The target is a bacterial DUF1540 domain-containing protein.

Target sequence: MASAMPVISSCEVSSCFYNAGKMCHAPAINVGSEHAACDAFMSDGKGRHSARKDVGLVGACHIEECRFNDDMTCAAASIVVLGHGGHADCGTYQHR

Starting minibinder: QSKAERAFSLLEKLPKQFKSSKLSRYIKQIYLSADILRKKYKKVSEKEKVLFVYNAFKSIERHYYSKGYLSSSEAKIFSKYKAELEKIVNQ

Folding the sequences together gives this model.
Amino acid sequence: MASAMPVISSCEVSSCFYNAGKMCHAPAINVGSEHAACDAFMSDGKGRHSARKDVGLVGACHIEECRFNDDMTCAAASIVVLGHGGHADCGTYQHR
Amino acid sequence: QSKAERAFSLLEKLPKQFKSSKLSRYIKQIYLSADILRKKYKKVSEKEKVLFVYNAFKSIERHYYSKGYLSSSEAKIFSKYKAELEKIVNQ
């Protein structure tokens, strides 16, 4: 059927270019391996934000240890992105 | 050829098989996601498409290239296409 690209239902990282109103507006993100990092995080240091209104999706996820990871896709219904010490990480991660 | 089309072609030109099978599967899924964004999400701007590919290269760089996990030939190919992508981003 269709590729699993779940939505990002919220994001705490307000400094990110793609964040508006605690929602992610990147077209899609990929999730890296060490801290389930949002590898799309971007800030120009000037507080500018994307004008895009559509909710962002999850593309690929490198974290095979996550119970929702299905051959580099995410099978969760949605994810949240949390802030940890200036980093943006997937908060939906659950170890298998 | 548009900037986004050129960026997507650089992603497609990466090796289909890396010595790391995990990386091979990750890149395949990144490419499939890029294809969905191109074909099903028409409101994704030219700049946003280019940035998706750029962020994908940055992810591979962070987790593989900078850690020495690519073979010599893989690293050479990756570095070449990342440099080409940076030119597209900076145009």

Every structure and binding change here is a computer model's prediction, not a measurement.

## Positions 26, 33 and 41

What does Y26F+S33T+Y41M do to the starting binder? Predicted affinity rises, and this mutant becomes the parent sequence. On helix 2, F26 sheds a hydroxyl but still covers target A60, C61, H62 and M72, while T33 stays against target G59. Loop residue 41 moves from target L57 to P27, a nonpolar partner for methionine. No single swap can take the credit.

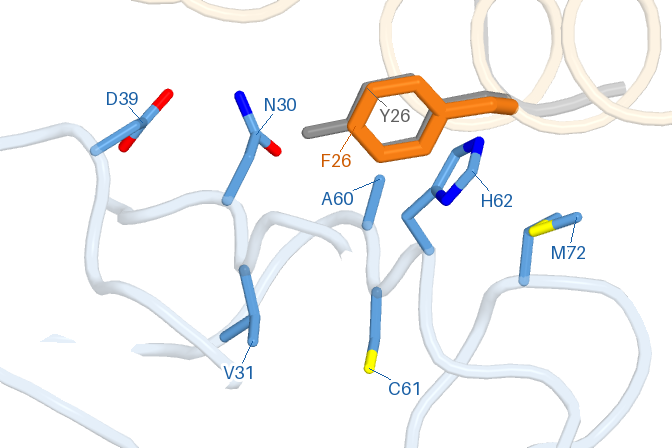
Y26F beside target A60, C61, H62 and M72, with the old side chain gray, the new one orange and target residues blue. Each close-up shows one of several predicted models, with close polar atoms joined by dashes; the text counts only contacts that most of the models share.

## Positions 25, 56 and 64

How does R25I+A56T+Y64S compare? It is a large predicted loss. Isoleucine cannot replace the salt bridges from helix 2's R25 to target E64 and D71. On helix 3, serine gives up Y64's hydrogen bond and packing with target H62, while T56, like alanine, only grazes target N30.

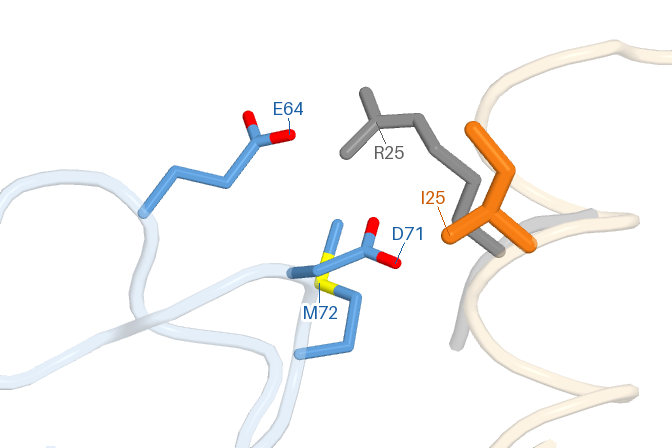
R25I with target E64, D71 and M72.

## Positions 29, 56 and 64

And Q29M+A56E+Y64F? Predicted affinity falls sharply. On helix 2, M29 keeps target A60 and T73 but loses M72, while E56 gains a hydrogen bond to target N30. F64 leaves target H62 despite retaining a ring, suggesting that tyrosine's hydroxyl holds it there.

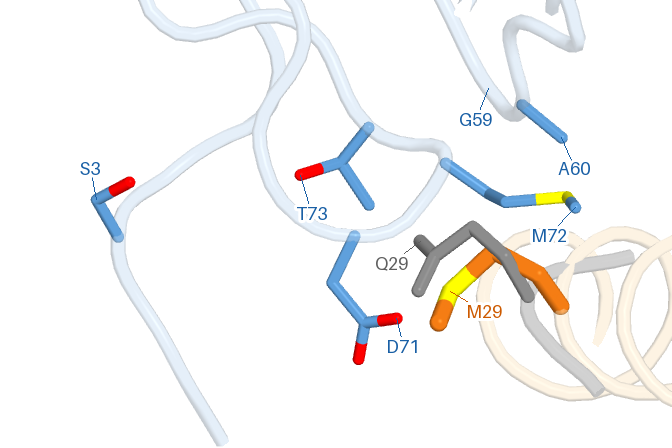
Q29M with target A60, M72 and T73.

## Positions 48 and 63

What follows from E48Q+H63F, both on helix 3? The pair is predicted to be neutral, so the parent sequence stands. Uncharged Q48 rests on target P27 as glutamate did. F63 keeps target S33 and trades G32 for H62, perhaps an even exchange.

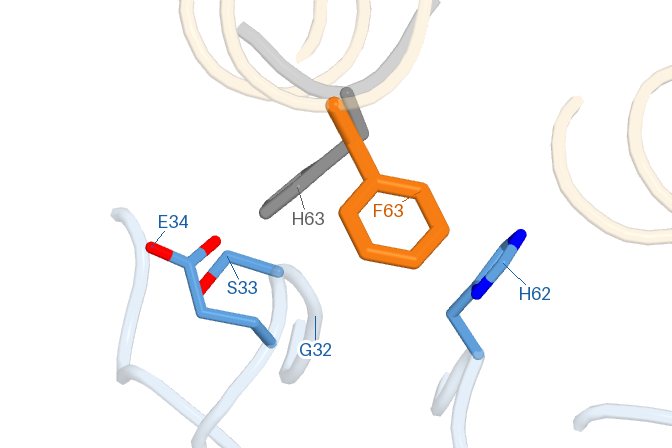
H63F with target G32, S33 and H62.

## Positions 26 and 37

How does helix 2 respond to F26M+L37S? The mutant is much less likely to bind, by the model. M26 retains target H62 and M72 but loses A60 and C61, which a broad ring may cover better. S37 still meets target P27, and binder R25 loses its salt bridge to target E64.

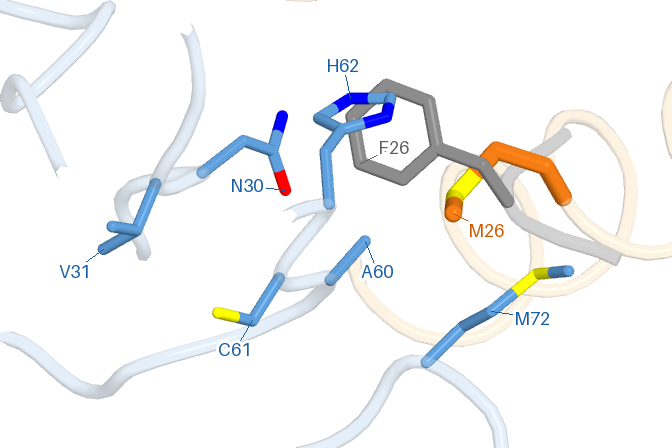
F26M with target A60, C61, H62 and M72.

## Positions 25, 52 and 64

What about R25H+F52Y+Y64S? Predicted affinity is lower. H25 hydrogen-bonds to target D71, but arginine's salt bridges are gone, and S64 again loses target H62. On helix 3, Y52 keeps phenylalanine's contacts with target A28 and N30 and adds a hydrogen bond to the latter, apparently too little compensation.

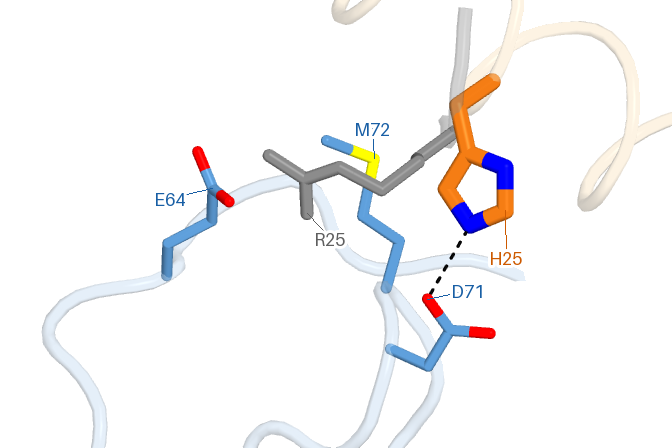
R25H with target E64, D71 and M72.

## Positions 22, 43 and 67

Where does K22Y+K43Q+K67D lead? To a predicted loss. On helix 2, Y22 trades a salt bridge with target E64 for hydrogen bonding to target H62, which binder Y64 releases. Loop residue 43 still binds target R52 through its backbone. On helix 3, D67 reverses the charge and loses lysine's salt bridge to target E34.

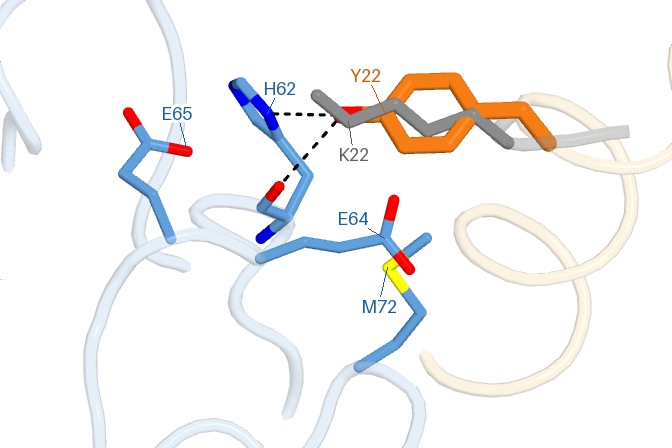
K22Y with target H62, E64 and M72.

## Positions 33 and 52

How does T33I+F52Y fare? It is predicted to be deleterious. I33 reaches target A60 as well as G59, but binder I36 slips off target M5, and Y52 keeps target A28 while losing N30. The extra bulk may disturb the fit.

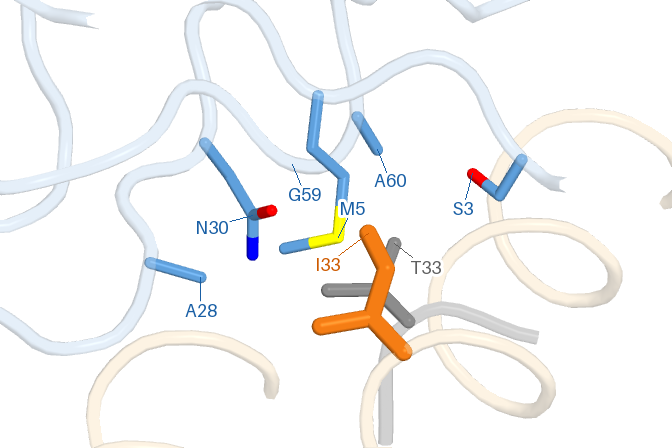
T33I with target M5, G59 and A60.

## Positions 48 and 56

What happens with E48N+A56R? Predicted affinity falls steeply, and the model cannot place the binder reliably. Previously E48 lay against target P27 and A56 skimmed target N30. Arginine may be too large there, but without a dependable structure that is conjecture.

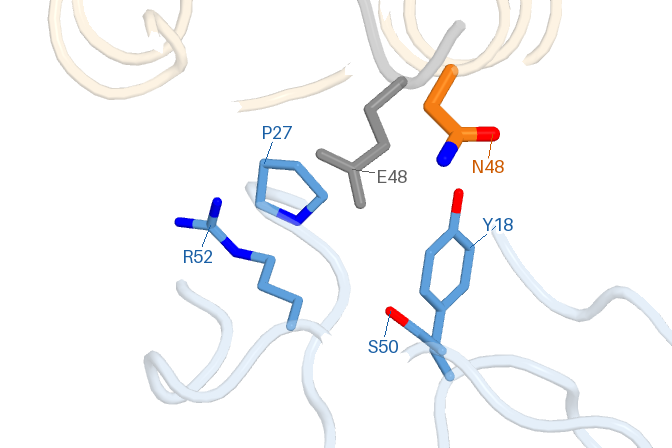
E48N laid onto the parent sequence's pose, with target P27, S50 and R52.

## Positions 30 and 67

What is the effect of I30T+K67A? Predicted affinity drops. Helix 2's residue 30 only brushes target N30 and A60 either way. Alanine cannot form K67's salt bridge to target E34, and binder K22 loses its packing against target H62, E64 and M72; either could contribute.

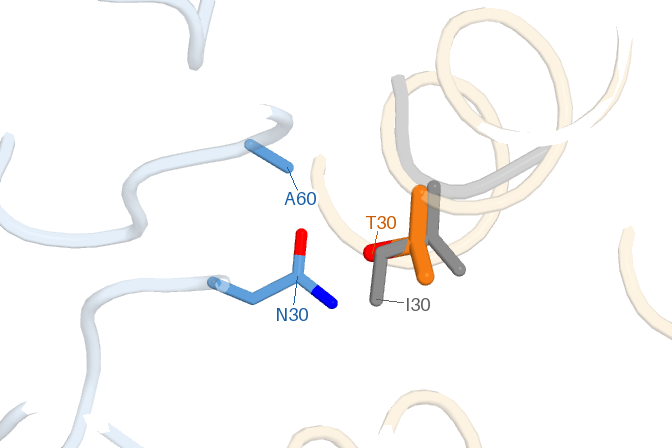
I30T with target N30 and A60.

## Positions 25, 42 and 56

How about R25L+K42R+A56T? The predicted loss is large. L25 touches target D71 and M72 but offers no charge to the acidic patch, a likely cost despite T56's new hydrogen bond to target N30. Loop residue 42 stays at the fringe of target R52 and D54.

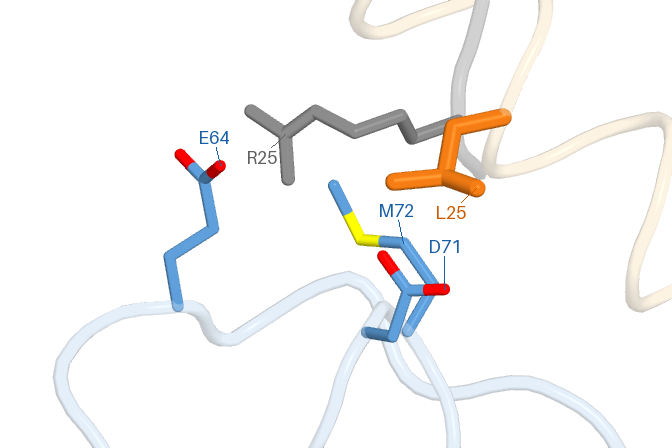
R25L with target E64, D71 and M72.

## Positions 22 and 63

What does K22T+H63F bring? A predicted gain, making it the new parent sequence. T22 replaces the salt bridge to target E64 with a hydrogen bond, keeping target H62 but not M72. F63 extends histidine's contact with target G32 and S33 to E34. H63F was neutral in the model alongside E48Q, so its share is uncertain.

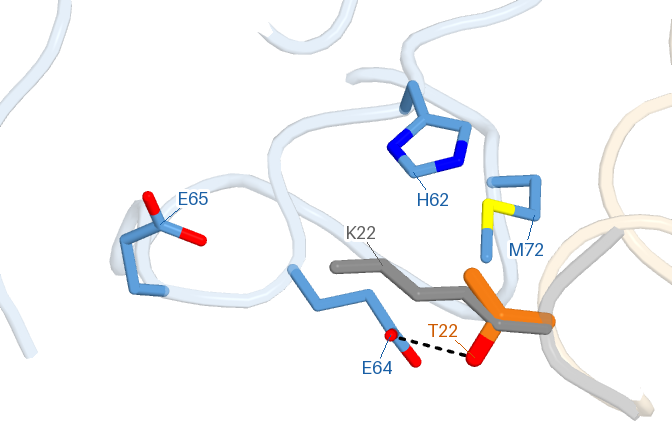
K22T with target H62, E64 and M72.

## Position 66

What does S66V do alone? It is predicted to be beneficial and joins the parent sequence. Neither side chain on helix 3 makes lasting contact with the target, so direct contacts do not explain this. The effect may be indirect: binder F63 shifts from target G32 to H62.

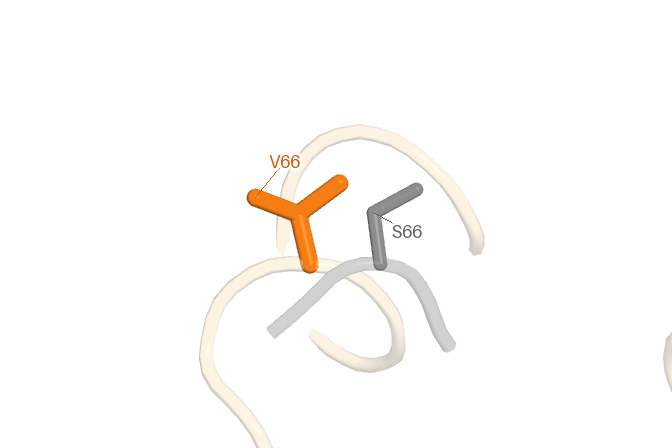
S66V, with no target residue close enough to draw.

## Positions 20, 37 and 47

And S20R+L37I+K47M? Predicted affinity is lower. Loop position 20 and helix 3 position 47 remain clear of the target, and I37 meets target P27 as leucine did. The cost may lie elsewhere, since binder T22 loses its hydrogen bond to target E64 and binder F52 leaves target A28.

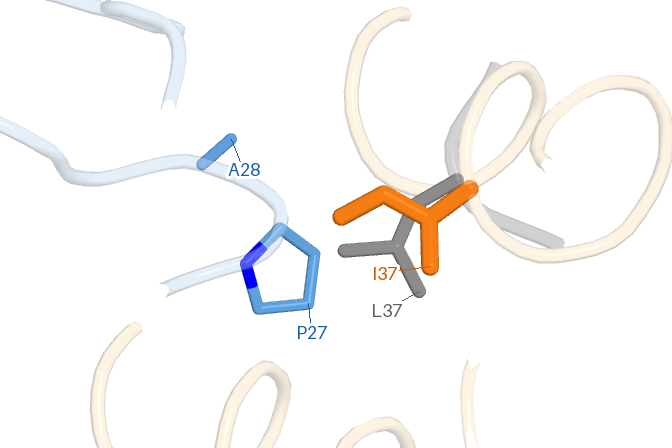
L37I with target P27 and A28.

## Positions 41 and 55

What comes of M41R+N55D? Predicted affinity falls heavily, and the binder shifts position. R41 exchanges contact with target P27 for a salt bridge to target D54, but sits near the positive target R52. On helix 3, D55 loses asparagine's contact with the negative target D39. Like-charge repulsion is plausible at both sites.

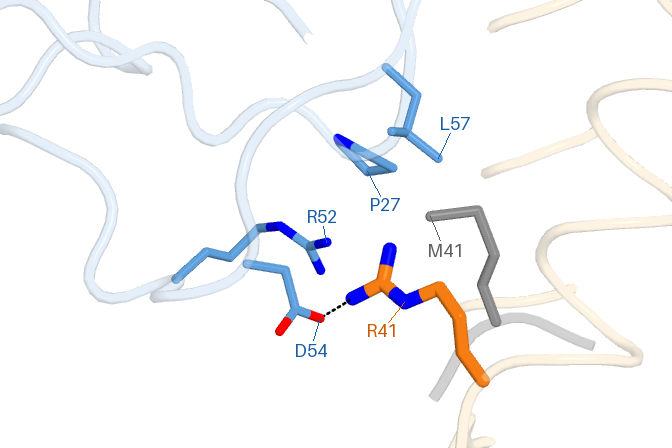
M41R with target P27, R52 and D54.

## Positions 33, 36 and 48

How does T33A+I36F+E48L do? It is predicted to be strongly deleterious. A33 and F36 on helix 2 preserve contact with target G59 and M5, respectively. L48 loses target P27 and the salt bridge E48 makes to target R52 in this parent sequence, suggesting that leucine suits this charged spot poorly.

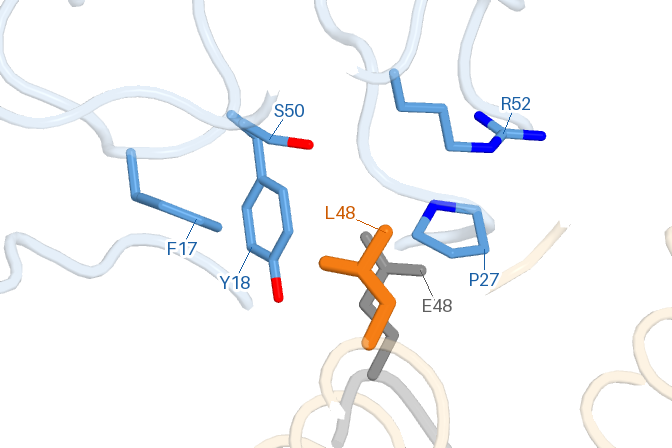
E48L with target F17, P27, S50 and R52.

## Position 63

What about F63Q by itself? By the model, the mutant is less likely to bind. Glutamine adds hydrogen bonds to target H62 and the backbone of target S33, and trades target E34 for G32. The ring's packing seems worth more, perhaps because polar groups must shed water before bonding.

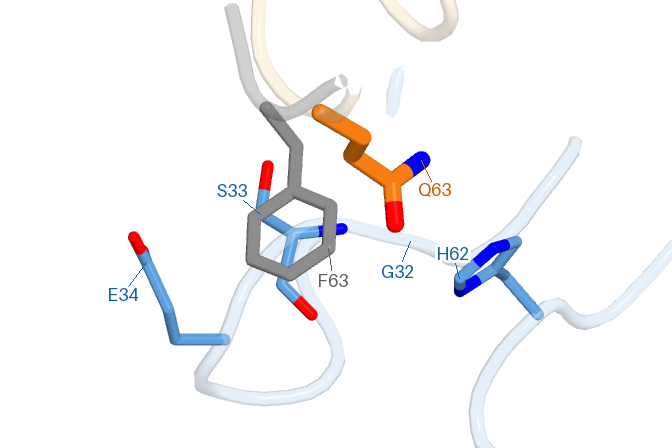
F63Q with target G32, S33, E34 and H62.

## Positions 26, 55 and 67

What results from F26L+N55H+K67Y? A predicted loss. L26 touches target H62 and M72 but gives up the ring's contacts with N30, A60 and C61. Y67 exchanges the salt bridge to target E34 for contact with H62. Those changes apparently outweigh H55's move from target D39 to Y18, A40 and M42.

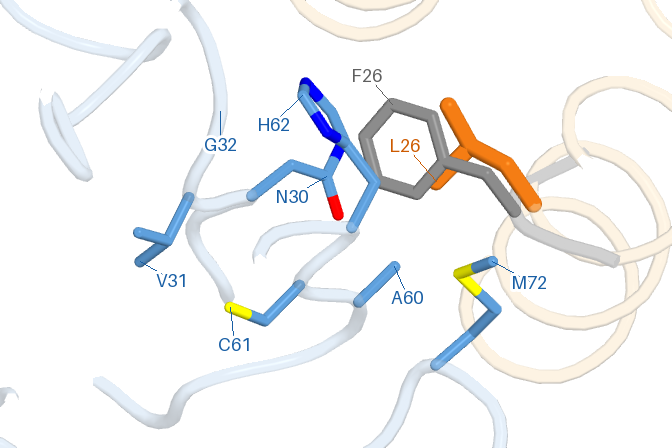
F26L with target N30, A60, C61, H62 and M72.

## Positions 26, 62 and 67

How does F26I+R62N+K67H compare? Predicted affinity is far lower. I26 reaches target A60, H62 and M72 but misses N30 and C61, and H67 loses the salt bridge to target E34, both plausible costs. On helix 3, R62 had no stable target partner, and asparagine only skims target S33.

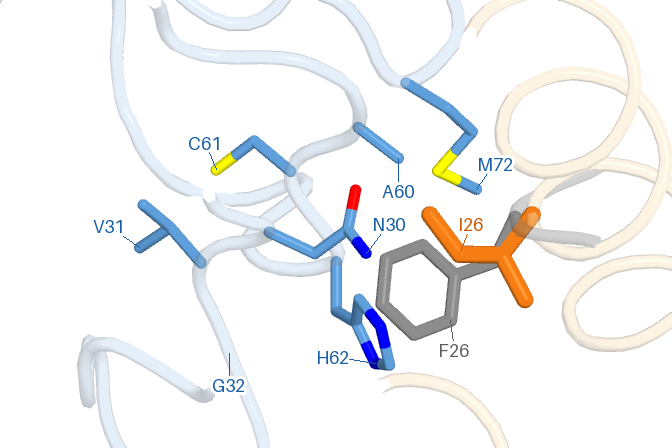
F26I with target N30, A60, C61, H62 and M72.

## What the target wants

The best design carries K22T+Y26F+S33T+Y41M+H63F+S66V. Its predicted affinity is far above the start's, and the model is confident of its interface.

Final sequence: QSKAERAFSLLEKLPKQFKSSTLSRFIKQIYLTADILRKKMKKVSEKEKVLFVYNAFKSIERFYYVKGYLSSSEAKIFSKYKAELEKIVNQ

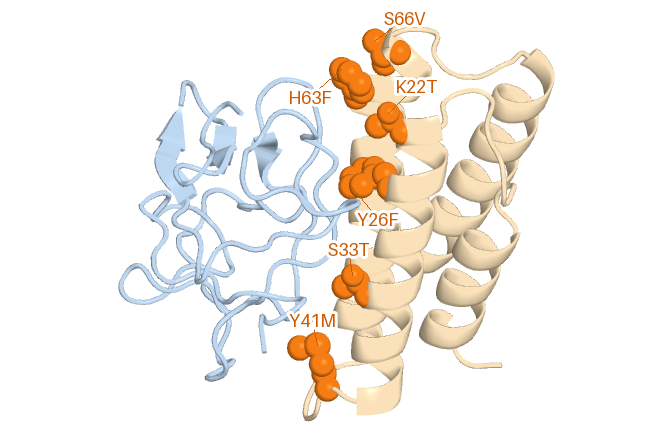
The final complex, target pale blue and binder pale orange, with side chains changed from the start as orange spheres.

The predictions favor aromatic rings around target H62: binder F26 spreading over target A60 and C61, F63 beside target S33 and E34, and Y64 with its hydrogen-bonding hydroxyl. They also favor positive side chains facing the target's acids, R25 against E64 and D71, and K67 against E34. Binder T22 meets target E64 with just a hydrogen bond.

Nonpolar binder residues L37, M41 and V44 gather around target P27, with polar glutamate or glutamine at position 48. The best design also keeps Q29 on target A60, M72 and T73, T33 on target G59, and F52 on target A28 and N30. Valine at 66 helps in the model without touching the target.

The predictions argue against aliphatic replacements for binder F26, enlarging A56, removing the charge at 25 or 67, and putting like charges near target R52 or D39. These warnings come from mutants with several swaps, so each is an inference. Only binder position 63 isolates the lesson that added hydrogen bonds need not make up for a lost ring.